# Reshaping a nanobody against an enterobacterial fimbrial protein

An isoleucine on a surface loop of this fimbrial protein from Enterobacterales sits at the heart of the site, where all three CDRs of a 116-residue nanobody converge on it. All structures and outcomes here are computational predictions, and none has been measured experimentally.

Target sequence: MKQITASAIAMSLLVLANSATANTGQVEFIGAVTDQTCNIYPEVGGLIKSTIDLGTMKTDGTGAQEVNFKLVPDTQECLEKTSASVGWQSAGFNAAGLANMKGDATGAAIELIAVNSKSANEKVTFNKQNIEFENASGIGAFEFKTKMVKSGTAAATPGTVIATASYAVAYK

Starting nanobody: QVQLQESGGGLVQAGGSLRLSCVASGRTESILQMVWFRQAPGKERKFVAAIFGVRTYYAESVKGRFTISRDNAKNTVHLQMNSLKPEDTAVYYCHSLIRETREEYWGKGTQVTVSS

Folding the sequences together gives this model.
Amino acid sequence: MKQITASAIAMSLLVLANSATANTGQVEFIGAVTDQTCNIYPEVGGLIKSTIDLGTMKTDGTGAQEVNFKLVPDTQECLEKTSASVGWQSAGFNAAGLANMKGDATGAAIELIAVNSKSANEKVTFNKQNIEFENASGIGAFEFKTKMVKSGTAAATPGTVIATASYAVAYK
Amino acid sequence: QVQLQESGGGLVQAGGSLRLSCVASGRTESILQMVWFRQAPGKERKFVAAIFGVRTYYAESVKGRFTISRDNAKNTVHLQMNSLKPEDTAVYYCHSLIRETREEYWGKGTQVTVSS
Repeated sequence: MKQITASAIAMSLLVLANSATANTGQVEFIGAVTDQTCNIYPEVGGLIKSTIDLGTMKTDGTGAQEVNFKLVPDTQECLEKTSASVGWQSAGFNAAGLANMKGDATGAAIELIAVNSKSANEKVTFNKQNIEFENASGIGAFEFKTKMVKSGTAAATPGTVIATASYAVAYK
Repeated sequence: QVQLQESGGGLVQAGGSLRLSCVASGRTESILQMVWFRQAPGKERKFVAAIFGVRTYYAESVKGRFTISRDNAKNTVHLQMNSLKPEDTAVYYCHSLIRETREEYWGKGTQVTVSS
């Protein structure tokens, strides 16, 4: 009976190592059903950006800089809306935030927090990718803060951090 | 394929006003944002004001004194500069960001000189 138990443990470890299936893949979809359409772009410090520059972080997790950015609408009608959802989608979302999908650093991730959401300072993770906003005076802009973080207790390894996420805005 | 031409610079006494204009030509429908920057002698180019749709943005040093506006019919962005100070002396540059390509275009600049 002991030999069978040892073989079962070894087979369990091998099964965990073989997680992928050939000829398969994933496609992710994002969209919005909305009462109002407009162009919505990321903005940092008054400038429309498609890349948020997170600067540098040391391998012990010190020196990371927090960056504030907004998703901003381009029309008055959207500025005046008082209720909306922002849905975030990325294959890289996990419990800590957004994984380093394309960079070669290990042990680093990107924290993404909705600032002026209905639940203030709400972290965007794979558990909560749809963030609600309400403001009776008009939402104006969807405010976020982001920084690099260590994703574990061990030091990160040096390298680049590169990730992407998609967003969709639904005005209600 | 966007060209930007600034105008309206000049010499003015402290406390005076100037109105800068930036006329865009070419593929202007692709312009995502229009921005004013300025560069004082020996200094880095610095953000002054920007316009994106109906939204406007200002550097803290000019907020309340400068107003950016757009005339879409003329593909022109204006910078109304009031209560000018000697520290506003700089070459003012118009800048555009293109939606599809993220290419940046710059005008040649217009000199603003504020004397005390």

Numbering runs sequentially along each chain, rather than by an antibody scheme. The isoleucine is target Ile48, and binder Leu32, Gln33, Phe52 and Leu97 surround it. Gln33 also hydrogen-bonds to the backbone of target Gly46 and Ile48, while the intervening Leu47 lies against binder Val35 and the framework residues Phe37 and Phe47. CDR2 extends over the target's Tyr41 and Glu43 toward Val72, Asp74 and Leu79.

Each trial makes one or two replacements in the best design so far, called the parent.

## L97Y

Given L97Y, the binder will likely bind the target far worse than the parent. Leu97, in CDR3, rests against target Ile48, an aliphatic pairing that buries nonpolar surface. With tyrosine, the binder no longer settles into a reliable position. The longer, rigid ring may simply not fit here, and the leucine stays.

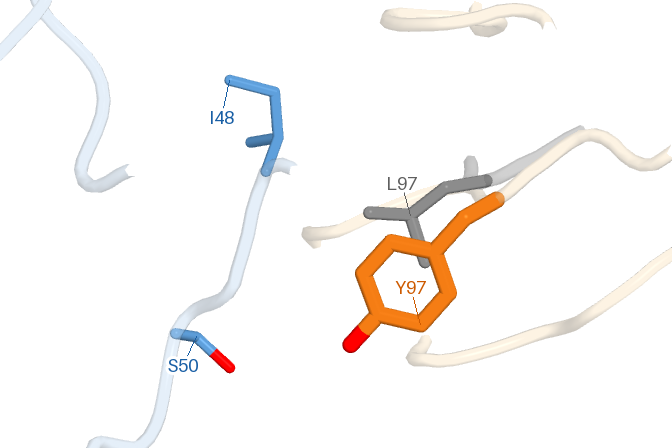
L97Y beside target Ile48 and Ser50, with the old side chain in gray, the new one in orange and the target's residues in blue. Each close-up shows one of several predicted models, with close polar atoms joined by dashes; the discussion ignores those that don't recur across predictions.

## G53D/Y57F

If the binder undergoes G53D/Y57F, the complex is predicted to form much less readily. In the parent's CDR2, Gly53 just grazes target Asp74, and Tyr57 lies over target Glu43 and Gly46. The variant yields no trustworthy arrangement. Putting a carboxylate near Asp74 could be costly, as could removing the tyrosine hydroxyl, but the two effects cannot be separated. Neither replacement is kept.

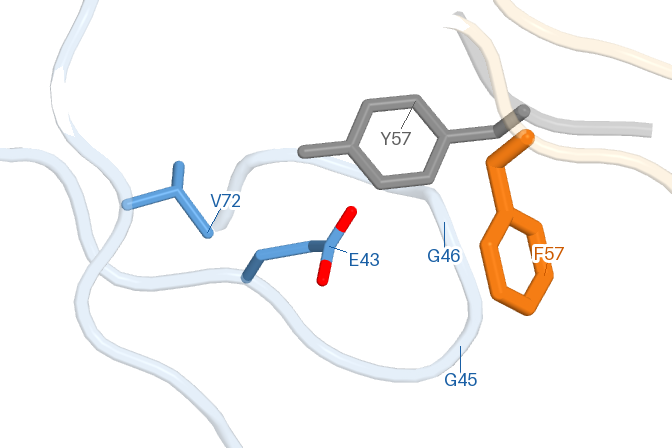
The Y57F replacement, with target Glu43, Gly45, Gly46 and Val72.

## G53E

Modeling suggests that with G53E the binder loses affinity. The glutamate makes fuller contact with target Asp74 than glycine does, but its neighbors pay for it. Binder Val54 loses its backbone hydrogen bond to Asp74 and its contact with Thr75, and Arg55 loses a hydrogen bond to the backbone of target Gly140. Added bulk or like charge probably displaces this stretch of CDR2, so Gly53 remains.

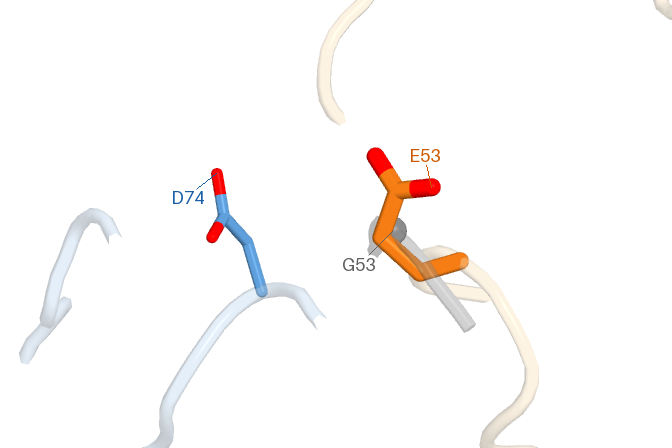
G53E next to target Asp74.

## L32Y

In the L32Y variant, the binder's predicted hold on the target is far weaker. Leu32, in CDR1, nestles against target Tyr41 and Ile48. A tyrosine might in principle stack with Tyr41, yet no dependable binding mode emerges. The space seems better matched to a compact, branched side chain, and the parent stands.

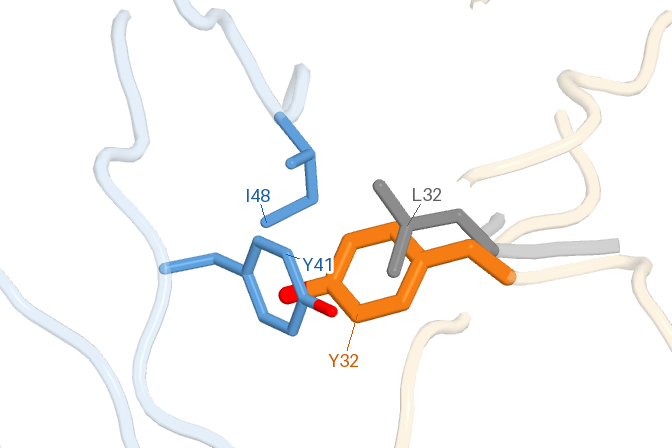
L32Y laid onto the parent's pose, with target Tyr41 and Ile48.

## V35I/L97M

The V35I/L97M variant is expected to bind much less strongly than the parent. Binder Val35 and Leu97 touch target Leu47 and Ile48 respectively, and with both replaced the placement of the binder becomes uncertain. Both new side chains are still hydrophobic, which suggests that shape matters around this loop, though either replacement could be responsible. The pair is dropped.

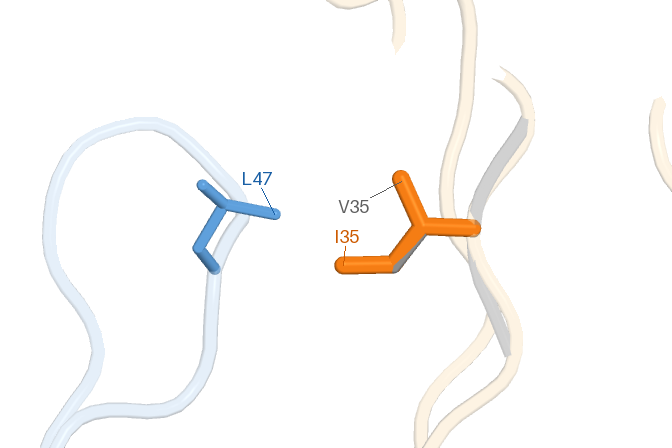
V35I superimposed on the parent's pose, beside target Leu47.

## V54F/Y57G

For V54F/Y57G, computed affinity falls far below the parent's. Binder Val54 normally pairs its backbone with that of target Asp74 and leans on Thr75, while Tyr57 covers Glu43 and Gly46. The variant finds no convincing fit. Glycine strips away that aromatic cover and may loosen CDR2, and phenylalanine may crowd its tip, but the blame cannot be assigned. The parent is unchanged.

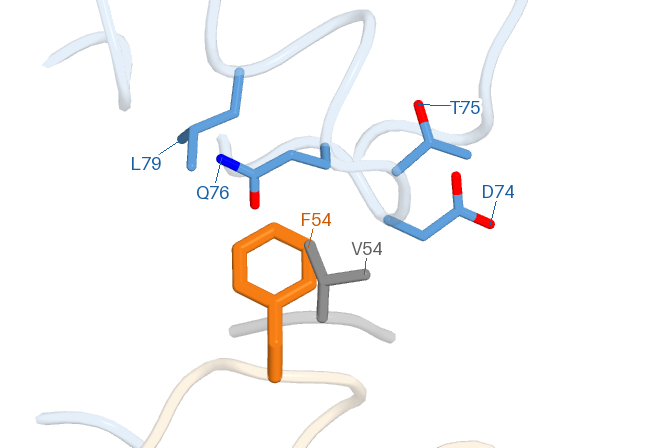
The V54F replacement among target Asp74, Thr75, Gln76 and Leu79.

## G53R

With G53R, the binder will likely bind far worse. Arginine might offer a salt bridge to target Asp74, which Gly53 only brushes, but the complex loses any well-defined geometry. Since both glutamate and arginine fare badly, charge alone is an unlikely explanation. The turn probably needs glycine's small size or backbone freedom, and the glycine is retained.

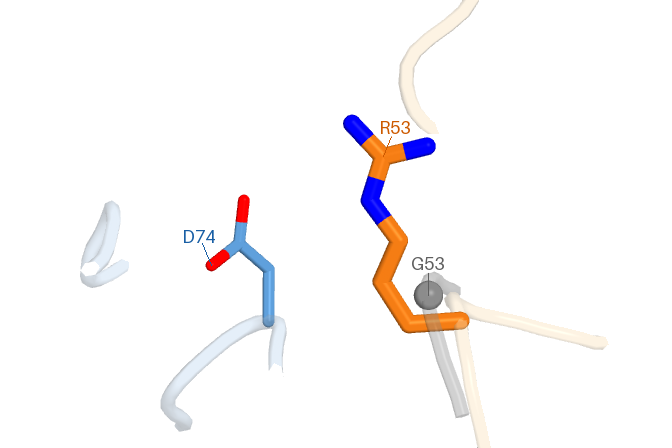
G53R alongside target Asp74.

## R102W

After R102W, the complex is predicted to form much more readily. Arg102, in CDR3, contributes only a hydrogen bond to target Ser50. Tryptophan gives up that bond and spreads across Tyr41, Ile48, Lys49 and Ser50, while binder Arg55 picks up a contact with target Pro73. The broad indole ring probably buries nonpolar surface that arginine leaves uncovered, extending the cluster around Ile48. This variant becomes the parent.

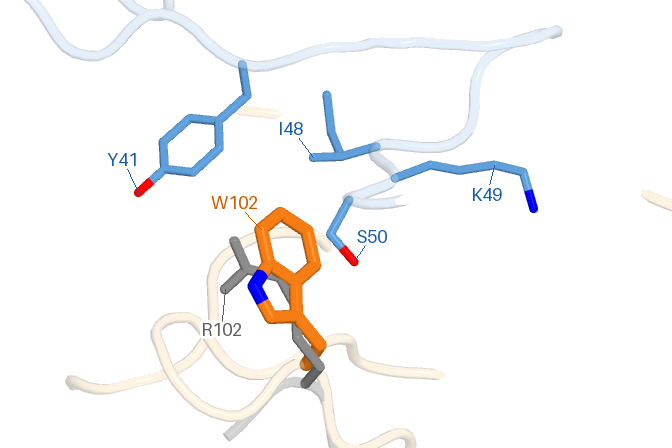
R102W against target Tyr41, Ile48, Lys49 and Ser50.

## Y57W/T101S

Modeling indicates that with Y57W/T101S the binder gains affinity. Trp57 keeps the tyrosine's contacts with target Glu43 and Gly46, adds a hydrogen bond to Glu43 and reaches Val72. Nearby, binder Phe47 now meets target Gly46, and Phe52 meets Asn39. Position 101, in CDR3, makes no lasting contact as either threonine or serine. The tryptophan is therefore the likelier cause, although it is not tested alone. Both replacements are carried forward.

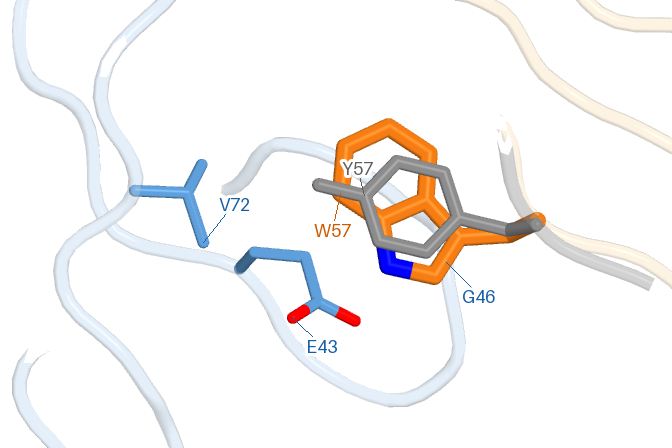
The Y57W replacement, with target Glu43, Gly46 and Val72.

## I98D

In the I98D variant, the modeled hold on the target is essentially unchanged. Neither isoleucine nor aspartate at this CDR3 position engages the target consistently, which probably explains why such a sharp change in chemistry matters so little. With no gain, the parent keeps Ile98.

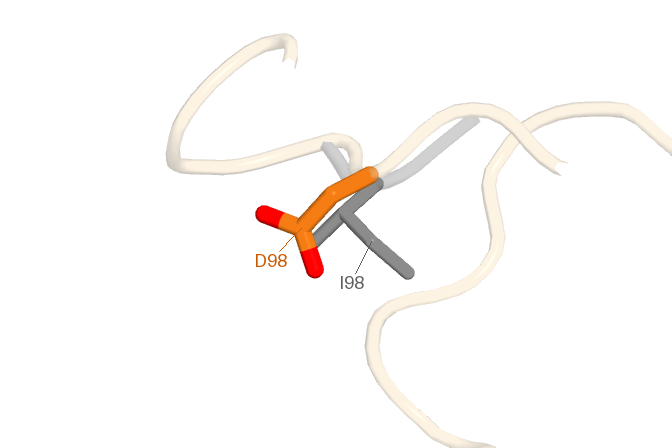
I98D, with no target residue close enough to be drawn.

## F52Y/V54L

The F52Y/V54L variant is predicted to bind much less strongly than the parent. Phe52 is a hub of CDR2, touching target Asn39, Tyr41, Ile48, Val72, Pro73 and Asp74. Tyrosine trades the close packing with Asn39 for a hydrogen bond to its backbone and loses Pro73. Leu54 preserves the backbone bond to Asp74 and the contact with Thr75, and adds Gln76.

These modest shifts do not explain so large a loss. Burying a hydroxyl may be costly, but the leucine could also be at fault. Neither is adopted.

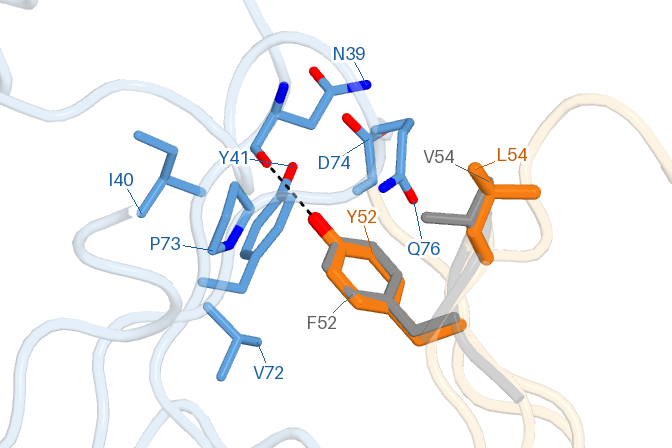
F52Y/V54L with target Asn39, Ile40, Tyr41, Val72, Pro73, Asp74 and Gln76.

## F52L

For F52L, estimated affinity drops relative to the parent. Leucine still touches target Tyr41, Ile48 and Asp74, but no longer reaches Asn39, Val72 or Pro73. The effect spreads, with binder Leu32 parting from Ile48 and Trp102 from Tyr41. The phenyl ring appears both to fill this space and to keep its neighbors seated, so it stays.

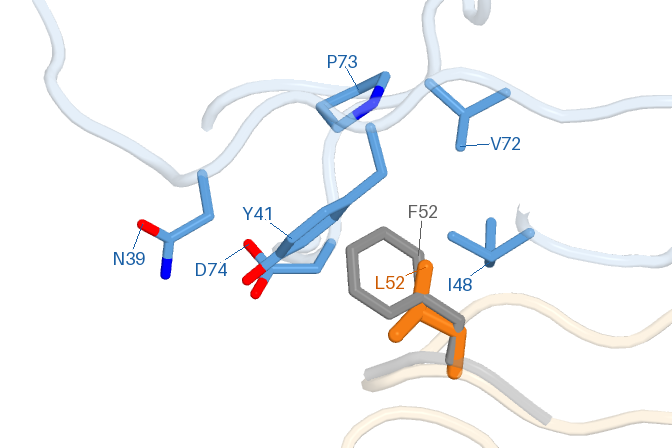
F52L among target Asn39, Tyr41, Ile48, Val72, Pro73 and Asp74.

## F52S/V54F

Given F52S/V54F, the binder will likely bind far worse. The broad contacts of Phe52 and the backbone pairing of Val54 with target Asp74 give way to a complex with no reliable orientation. Serine would leave much of the ring's space empty, consistent with the leucine result. However, V54F also appears in an earlier unfavorable pair and may contribute. The parent stands.

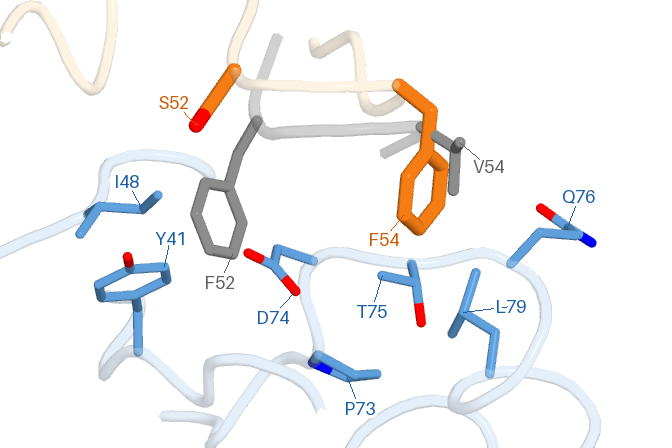
F52S/V54F with target Tyr41, Ile48, Pro73, Asp74, Thr75, Gln76 and Leu79.

## W57K

If the binder undergoes W57K, the complex is expected to form much less readily. Lysine keeps the contact with target Gly46, abandons Glu43 and Val72, and brings its positive charge close to target Lys70. Binder Arg55 forms a salt bridge with Glu43, but the grip on the central loop frays: Gln33 loses its hydrogen bond to Gly46, Phe37 leaves Leu47, and binder Phe47 leaves Gly46. Lost ring surface and charge repulsion probably both count, and Trp57 is kept.

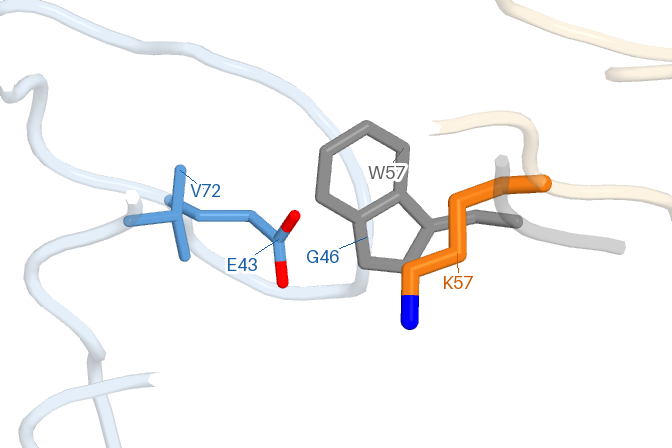
W57K near target Glu43, Gly46 and Val72.

## L32E

Modeling suggests that with L32E the binder loses a great deal of affinity. Glutamate stays against target Tyr41 and hydrogen-bonds to it, as does binder Arg99, but the leucine's contact with Ile48 disappears. Arg55 also slips off target Pro73. The new polar bonds apparently cannot repay the cost of putting a charge in a hydrophobic cluster. Leu32 remains.

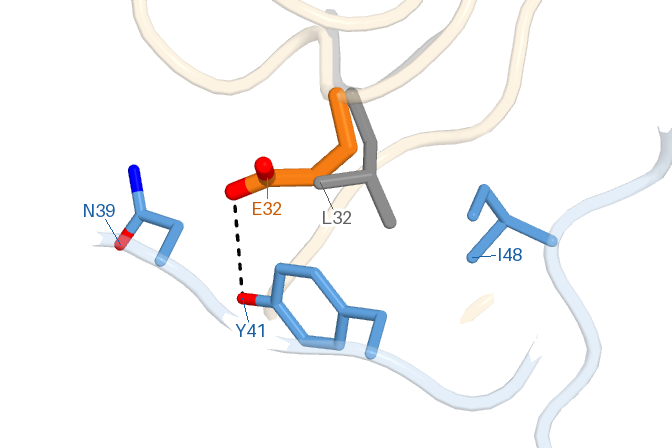
L32E beside target Asn39, Tyr41 and Ile48.

## R55L

In the R55L variant, the binder's predicted hold is stronger. Arg55, in CDR2, lies along target Val72, Pro73 and Leu79. Leucine keeps Val72 and Leu79 but gives up Pro73, and binder Phe52 loses Asn39, so the contacts alone do not account for the gain. Plausibly, leucine covers this nonpolar patch without the cost of desolvating a charge or ordering a long side chain. The replacement is kept.

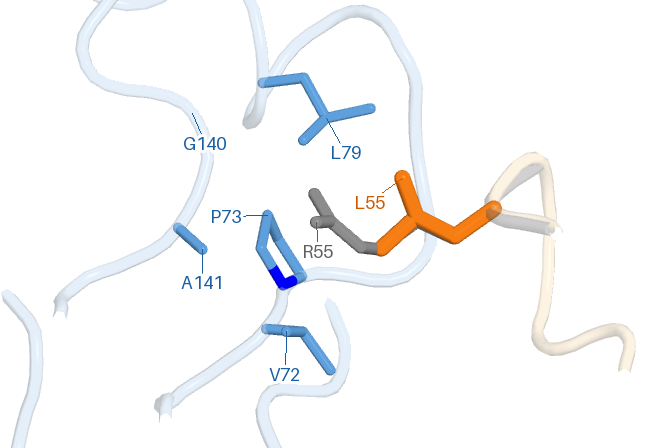
R55L with target Val72, Pro73, Leu79, Gly140 and Ala141.

## The resulting design

The best design carries R55L/Y57W/T101S/R102W. Its interface is modeled with confidence, and it is predicted to bind far better than the starting nanobody.

Final sequence: QVQLQESGGGLVQAGGSLRLSCVASGRTESILQMVWFRQAPGKERKFVAAIFGVLTWYAESVKGRFTISRDNAKNTVHLQMNSLKPEDTAVYYCHSLIRESWEEYWGKGTQVTVSS

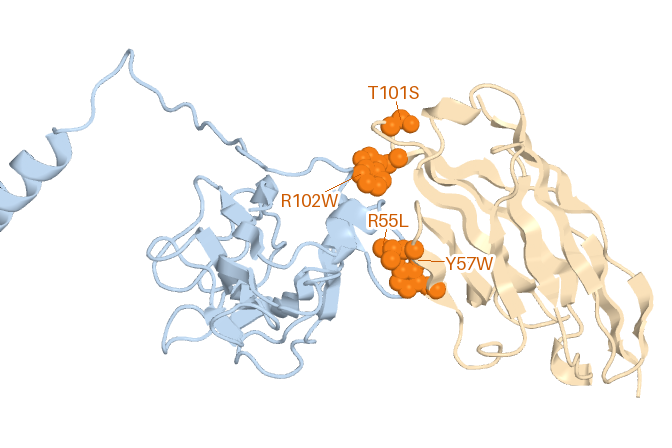
The whole final complex, with the target in pale blue, the binder in pale orange and the side chains that differ from the start as orange spheres.

## What this target wants from a binder

The predictions favor a closely fitted hydrophobic collar around target Tyr41, Leu47 and Ile48. On the binder, that means leucines at 32 and 97, phenylalanine at 52 and tryptophan at 102, the last giving the largest predicted gain. Gln33 supplies hydrogen bonds to the loop backbone, and Val35, Phe37 and Phe47 cradle Leu47, although of these only Val35 is varied, and never alone.

In CDR2, the models favor glycine at 53, with Val54 paired to the backbone of target Asp74, and leucine at 55 against Val72 and Leu79. Position 57 suits a broad aromatic over Glu43, Gly46 and Val72. The tryptophan's hydrogen bond to Glu43 is absent from the final model, so its surface may matter more. Positions 98 and 101 make no steady contact and appear more permissive.

The predictions argue against tyrosine at 32 or 97, a smaller residue at 52, and the charged side chains tried at 32, 53 and 57. Here, a new hydrogen bond or salt bridge does not appear to make up for disturbed nonpolar packing.